Minibinder variants against a Leptospira PIN domain-containing protein

The binder covered a mostly helical face of a PIN domain-containing protein from Leptospira. Leucines, isoleucines, a methionine and a phenylalanine made part of that surface hydrophobic, and an asparagine and several acidic and basic side chains supplied its polar character. All structures here came from modelling, and all effects on binding were predicted from those structures rather than measured.

Target sequence: MKVYLSASFLVPLLQSDKKETIKNLLLTSIDSNTRFFTSVYSIHLVFTILGVVSAEKKKMILRNLEDLTDQIFPISMNEIRSELLLSEGLGLEQVSALNEGMDVFYHYGKDEFLNHPLLKIRNFLRETN

Starting sequence of the 81-residue minibinder: MKEENIEELKAEYLASAENARIFLRAYKQAMGGEPGVDYDADELTDEEARELVVEAFDVIPELDDGKKIEIRLNLLRGRAN

Backbone model:
Amino acid sequence: MKVYLSASFLVPLLQSDKKETIKNLLLTSIDSNTRFFTSVYSIHLVFTILGVVSAEKKKMILRNLEDLTDQIFPISMNEIRSELLLSEGLGLEQVSALNEGMDVFYHYGKDEFLNHPLLKIRNFLRETN
Amino acid sequence: MKEENIEELKAEYLASAENARIFLRAYKQAMGGEPGVDYDADELTDEEARELVVEAFDVIPELDDGKKIEIRLNLLRGRAN
């Protein structure tokens, strides 16, 4: 199973408040075939949300994400064009996940994403309530 | 876990005693009641902390996938953590 880790999912994992609950939900649902992915756009969003973070802290976060994931996808003009053409309310992260053939998109938040037939959305906030 | 990333990750956690203690807390949280994790990272000397990191990295390749992922998740730390 190929899992896309969105910025909205990664930010709570970097904060101790909700980390343990989300971690436990994730660990009970994975198996030996589970593979994690993200993109350079999601990483940019994470660092934007975190705000002022030292270069050394950012380096460690990035190193650990590279170790957790099988790949961090680049974002090209193809993703931007696909976002415009789909016009279904899909964001650039979801478009990246679709283009790279992900099975599930991990989210944490009150925002509800539109489902796509080829990409399931898992909202961990709904599972913690 | 990618093999080539393990040596770089190890080197970064050995770069300072603070980094070593960060690793040891995350490792202990995942390993629970194992004998090799009956330490308090804050009470270790700088040298003891580094030595324990080296020992932990020798153990990690033999752990199951769920435990390896748990350690990785514990190491994802934000700005003030």

The binder's fourth helix lay across target residues Leu14, Leu27, Ile30, Leu65 and Leu68, while its first helix met target Met60, Arg63, Asn64 and Asp67. Every swap was made in the binder, and each mutant was compared with the parent sequence, meaning the best design at that point.

Swapping leucine 76 to alanine greatly weakened predicted binding. From the fourth helix, the leucine had rested against target Leu14, Asn64 and Leu65, with a backbone hydrogen bond to target Lys19. The mutant could not be placed reliably, suggesting that a methyl group was too small to fill this site.

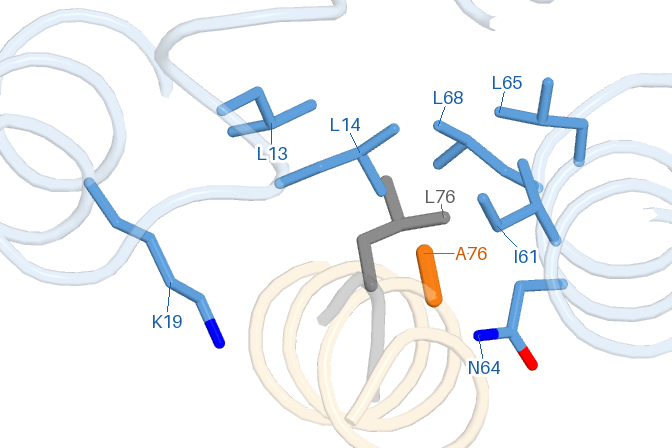
Leucine 76 to alanine near target Leu14, Asn64 and Leu65, with the old side chain gray, the new one orange and target residues blue. Throughout, dashed lines are the polar contacts of just the one model drawn; only those that persist from model to model count as bonds in the text.

With tyrosine 13 changed to alanine, computed engagement with the target faded sharply. This first-helix tyrosine had leaned on target Met60 and hydrogen-bonded to target Asn64. Alanine offered neither ring nor hydroxyl, which may explain why no trustworthy binding arrangement emerged.

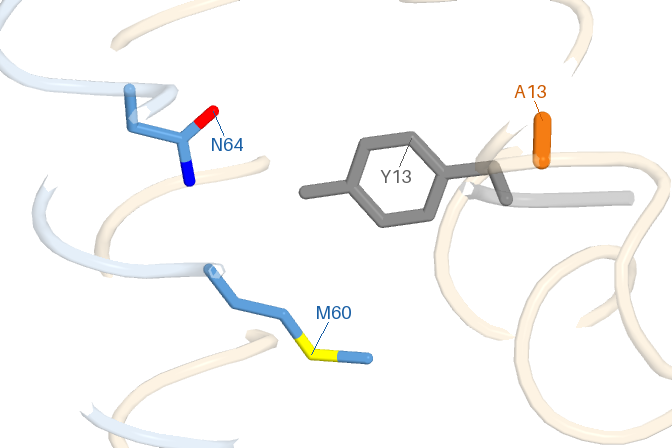
Tyrosine 13 to alanine, with target Met60 and Asn64.

In silico, the glycine 78 to glutamine mutant's affinity improved over the parent sequence. The glycine had made a backbone hydrogen bond with target Leu14, whereas the glutamine held no lasting contact, so the contacts did not explain the gain. Glutamine favors helices more than glycine does and may have steadied the fourth helix. The swap was kept.

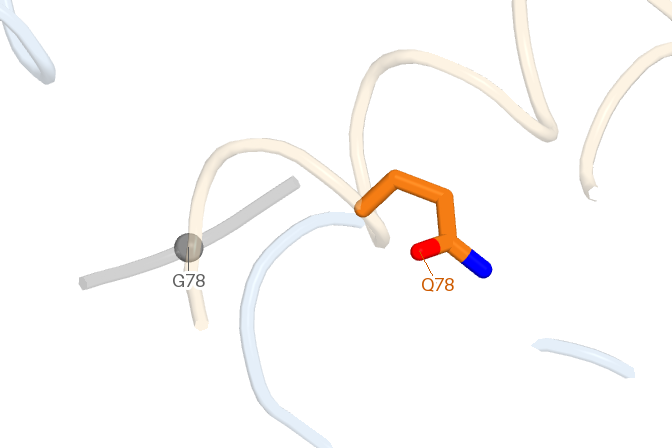
Glycine 78 to glutamine, with the old binder laid onto the new pose.

Combining glutamate 70 to glutamine with leucine 76 to lysine left predicted binding much weaker. The glutamate had lain against target Leu27 and the leucine against target Leu14, Asn64 and Leu65, but the mutant had no dependable placement. A charge among leucines was a plausible cause, though neither swap was tested alone.

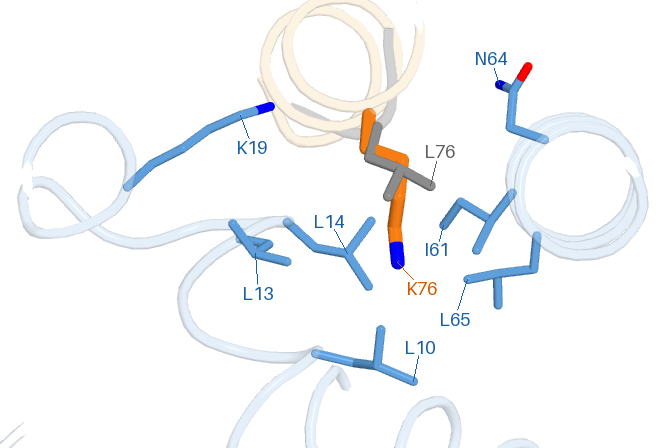
Leucine 76 to lysine, laid onto the earlier design's pose, near target Leu14, Ile61 and Leu65.

The leucine 9 to arginine mutant's modelled engagement faded. In the first helix, the leucine had sat against target Arg63 and Asp67. Arginine formed salt bridges with target Glu66 and Asp67 but brought its charge close to target Arg63, and binder Tyr13 lost contact with target Met60. In this background, those costs apparently outweighed the new bridges.

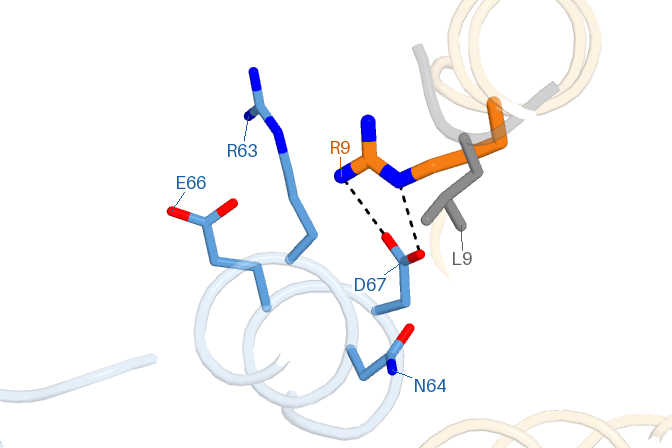
Leucine 9 to arginine, with target Arg63, Glu66 and Asp67.

For leucine 73 to alanine, computed affinity fell far below that of the parent sequence. This fourth-helix leucine had nestled among target Lys23, Leu27 and Leu68. Without it the binder's position became uncertain, as might follow from removing a hydrophobic anchor.

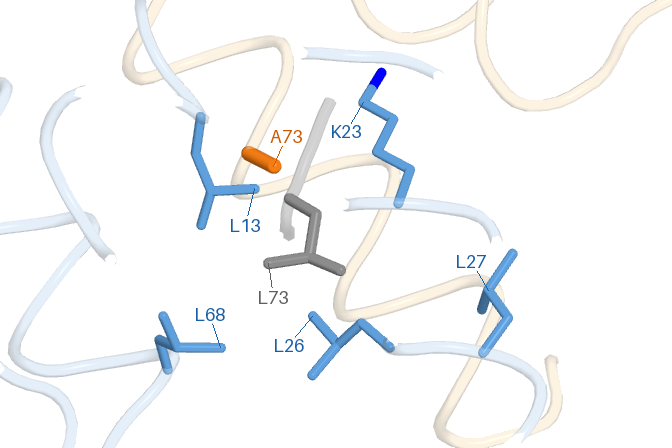
Leucine 73 to alanine, with target Lys23, Leu27 and Leu68.

Swapping arginine 72 to asparagine and asparagine 74 to glutamine roughly preserved predicted binding. Binder position 72 traded its salt bridge to target Asp67, and its packing there and on target Leu68, for a hydrogen bond to that aspartate. Binder position 74 lost its hydrogen bonds to target Lys19 and Lys23. New bonds elsewhere, including binder Asn5 to target Asp67, may have compensated. Neither swap was kept.

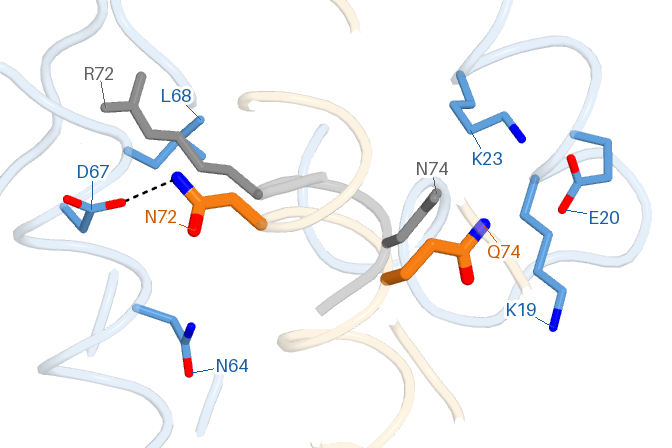
Arginine 72 to asparagine and asparagine 74 to glutamine, with target Lys19, Lys23, Asp67 and Leu68.

With lysine 2 to tyrosine and isoleucine 69 to valine, predicted engagement diminished. From the binder's opening loop, the lysine had hydrogen-bonded to the backbone of target Glu66 and Thr69, while tyrosine only grazed that region. Valine retained the isoleucine's contacts with target Leu27, Ile30 and Phe36. That pointed toward the lost lysine, although the smaller valine could also have contributed.

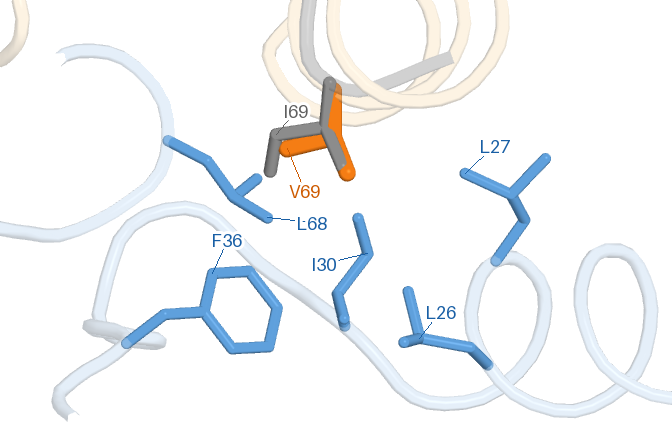
Isoleucine 69 to valine, with target Leu27, Ile30 and Phe36.

In silico, glycine 66 to serine together with arginine 77 to isoleucine raised affinity over the parent sequence. Both fourth-helix positions only brushed the target before and after. Elsewhere, binder Leu76 reached target Ile61 and binder Asn81 bonded to the backbone of target Leu14, while backbone bonds to target Lys19 were lost. Removing a positive charge near target Lys19 and Lys23 may have helped, as may replacing a flexible glycine. Both swaps were carried forward, their separate effects unresolved.

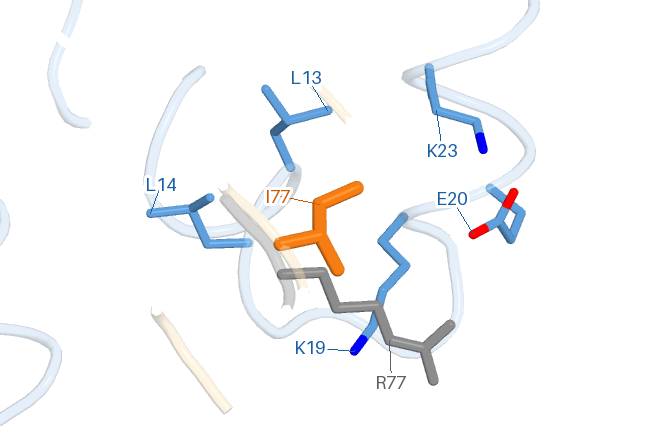
Arginine 77 to isoleucine, with target Leu13, Leu14, Lys19 and Lys23.

The predicted consequence of glutamate 70 to leucine was much weaker binding. Leucine kept the contact with target Leu27 and added target Lys23, but binder Leu73 came away from target Leu27. The swap may have disturbed that anchor or removed a useful negative charge near the target lysine.

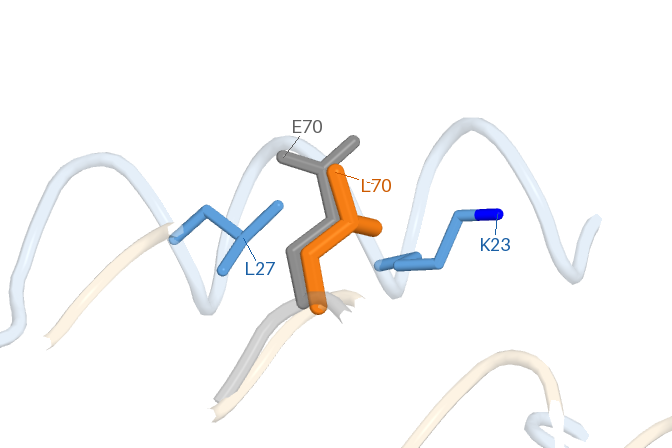
Glutamate 70 to leucine, with target Lys23 and Leu27.

The isoleucine 69 to glutamate mutant's computed engagement dropped steeply. Isoleucine had covered target Leu27, Ile30 and Phe36, of which glutamate retained only Ile30. A carboxylate is costly to strip of water and probably suited this oily patch poorly.

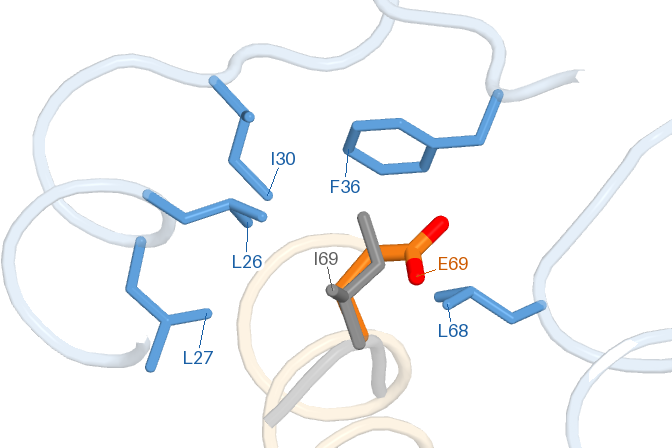
Isoleucine 69 to glutamate, with target Leu27, Ile30 and Phe36.

For alanine 80 to glycine, modelled affinity declined relative to the parent sequence. At the end of the fourth helix, the backbone hydrogen bond to target Lys57 survived, but packing against target Leu14 and Ile61 disappeared with the methyl group. Glycine may also have loosened the helix.

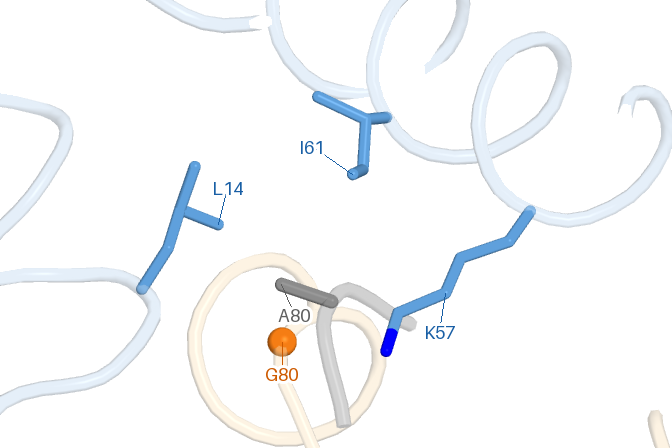
Alanine 80 to glycine, with target Leu14, Lys57 and Ile61.

Pairing leucine 9 to arginine with leucine 76 to valine greatly weakened predicted binding. The arginine again bridged to target Asp67 while sitting near the like charge of target Arg63. Valine reached only target Asn64, giving up target Leu14, Ile61 and Leu65. The arginine alone had cost less in an earlier parent, so the shorter, beta-branched valine probably added to the loss.

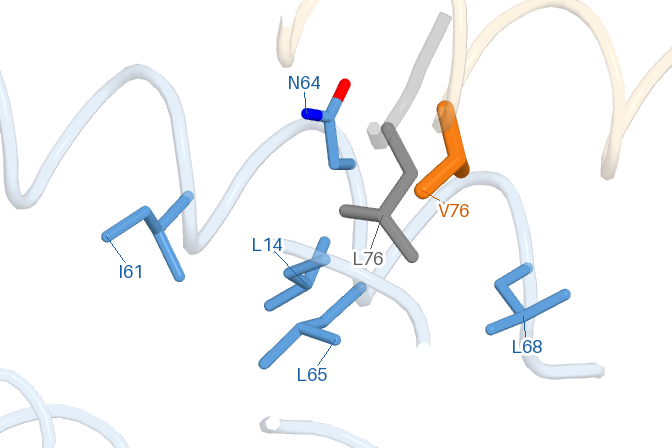
Leucine 76 to valine, with target Leu14, Ile61, Asn64 and Leu65.

The arginine 79 to phenylalanine mutant's predicted engagement intensified. Late in the fourth helix, arginine had rested on target Met60, and the ring covered both that methionine and target Ile61. Binder Tyr13 also regained target Met60, although binder Leu73 and Leu76 each shed some packing. An aromatic side chain seemed the better match for this nonpolar surface, and the mutant became the parent sequence.

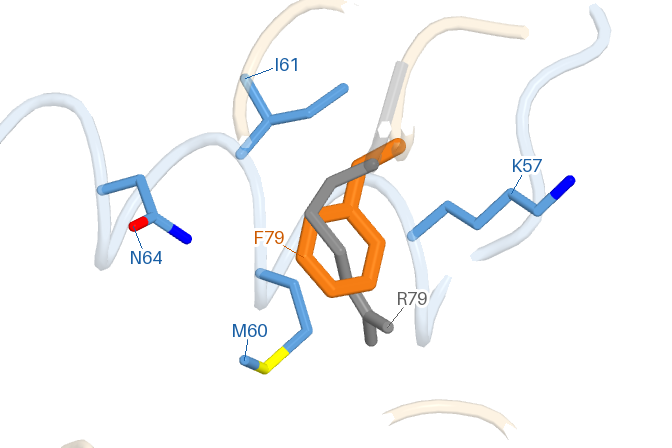
Arginine 79 to phenylalanine, with target Met60 and Ile61.

In silico, asparagine 5 to tyrosine with arginine 72 to tyrosine lowered affinity relative to the parent sequence. Binder position 5 remained at the fringe, near target Asp67. Binder Tyr72 still lay against target Asp67 and Leu68 but could not form the salt bridge, and binder Lys2 and Leu9 lost contacts with that aspartate. Either ring might have crowded the area.

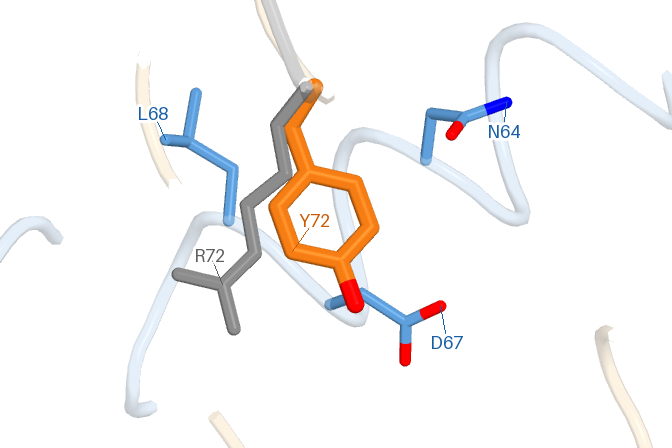
Arginine 72 to tyrosine, with target Asn64, Asp67 and Leu68.

The computed consequence of asparagine 5 to arginine plus isoleucine 69 to phenylalanine was far weaker binding. Arginine settled against target Glu66, and phenylalanine added target Leu26 and Leu68 to the isoleucine's contacts, while binder Lys2 lost its hold on target Asp67 and Thr69. The added bulk may have strained the fit, but the contacts did not clearly account for so large a drop.

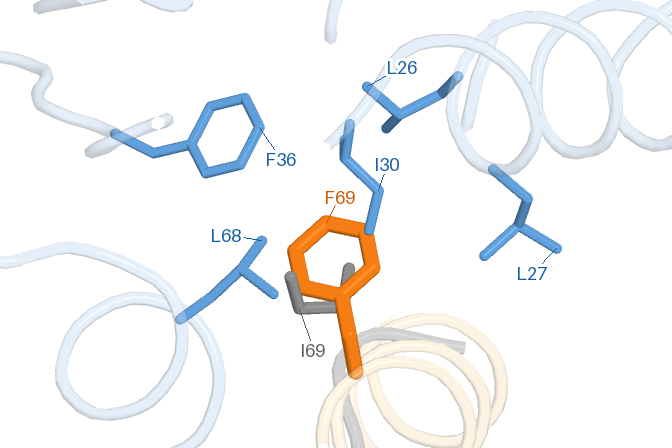
Isoleucine 69 to phenylalanine, with target Leu26, Leu27, Ile30, Phe36 and Leu68.

With leucine 9 to arginine and arginine 72 to isoleucine, modelled engagement strengthened. Binder Arg9 bridged to target Glu66 and Asp67, still close to target Arg63. Binder Ile72 gave up the old salt bridge but fitted against target Asn64, Asp67 and Leu68, and binder Leu73 regained target Leu68. Since the position 9 arginine had been unfavorable alongside binder Arg72, it may have paid off only when the two no longer competed for the same aspartate. The isoleucine was never tested alone, however, and could have supplied the gain itself. Both swaps were kept.

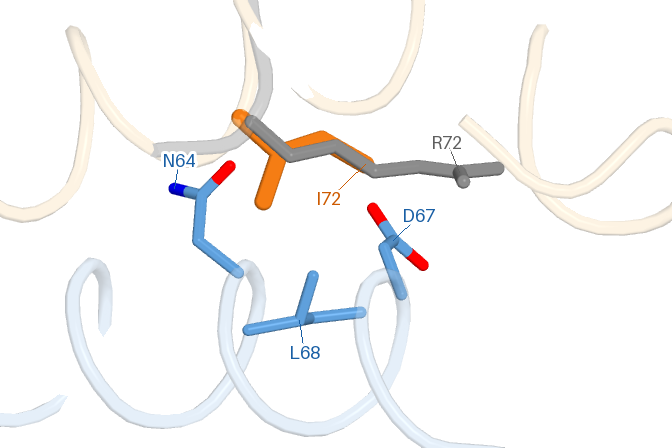
Arginine 72 to isoleucine, with target Asn64, Asp67 and Leu68.

The asparagine 74 to serine mutant's computed affinity was on par with the parent sequence. A hydrogen bond to target Lys23 dwindled to a glancing contact, suggesting that the bond had contributed little. The parent sequence was retained.

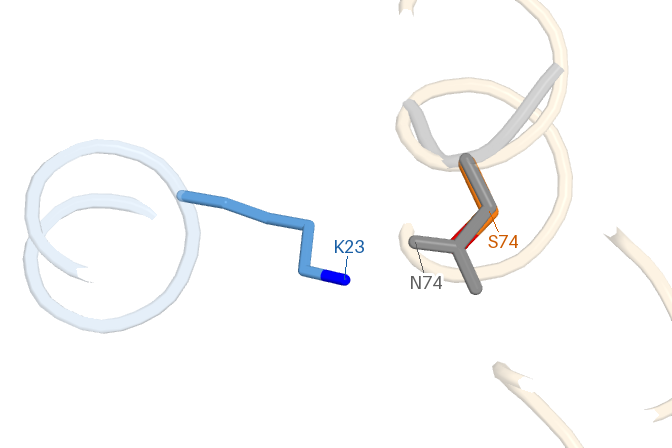
Asparagine 74 to serine, with target Lys23.

Swapping arginine 9 to glutamine and leucine 76 to glycine severely weakened predicted binding. Neither new residue kept a stable contact, so the bridges to target Glu66 and Asp67 vanished along with the packing against target Ile61, Asn64 and Leu65, and the binder shifted on the surface. This agreed with the other replacements of binder Leu76, though both swaps may have mattered.

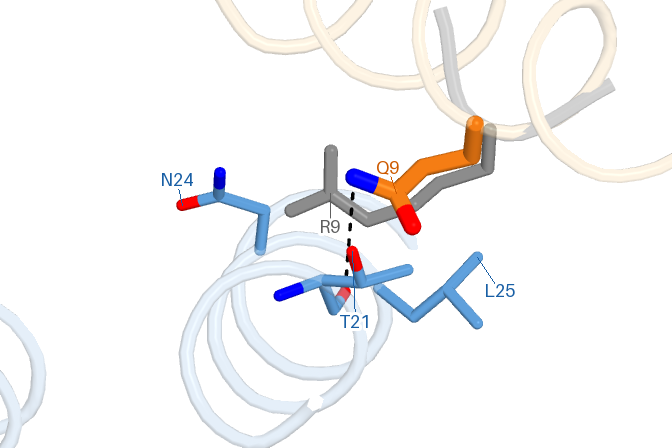
Arginine 9 to glutamine, with the old binder laid onto the new pose, near target Thr21, Asn24 and Leu25.

The best design overall carried leucine 9 to arginine, glycine 66 to serine, arginine 72 to isoleucine, arginine 77 to isoleucine, glycine 78 to glutamine and arginine 79 to phenylalanine. It ranked far above the start in predicted binding, and its interface was modelled with confidence.

Final sequence: MKEENIEERKAEYLASAENARIFLRAYKQAMGGEPGVDYDADELTDEEARELVVEAFDVIPELDDSKKIEIILNLLIQFAN

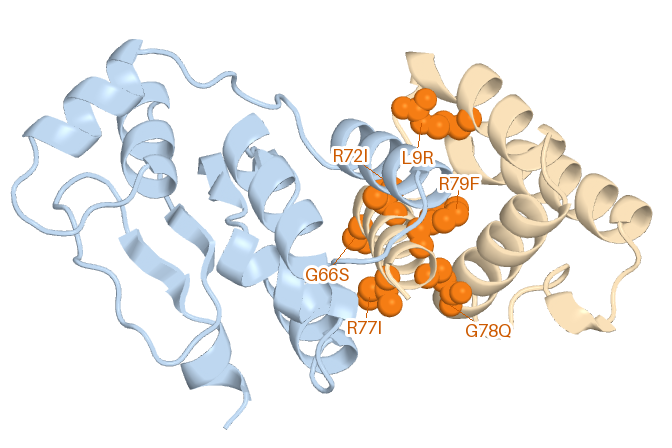
The whole final complex, with the target pale blue, the binder pale orange and side chains that differ from the start as orange spheres.

The predictions favored a hydrophobic face along the binder's fourth helix: Ile69 against target Leu27 and Ile30, Leu73 against target Leu27 and Leu68, and Leu76 against target Ile61, Asn64 and Leu65. Binder Phe79 extended that face over target Met60 and Ile61, and binder Ile77 and Ala80 met target Leu14. On the first helix, they favored Tyr13 for its packing on target Met60 and hydrogen bond to target Asn64. Binder Arg9, facing target Glu66 and Asp67, was favored only in combination with Ile72. Binder position 70 did better with glutamate than leucine, while position 74 tolerated other polar residues.

The changes to avoid in the binder, by these predictions, were shrinking Tyr13, Leu73 or Leu76, putting a charge at position 69 or probably 76, and having glycine at 78 or 80. Paired swaps also cast doubt on replacing binder Lys2 and on adding bulk at positions 5, 69 or 72.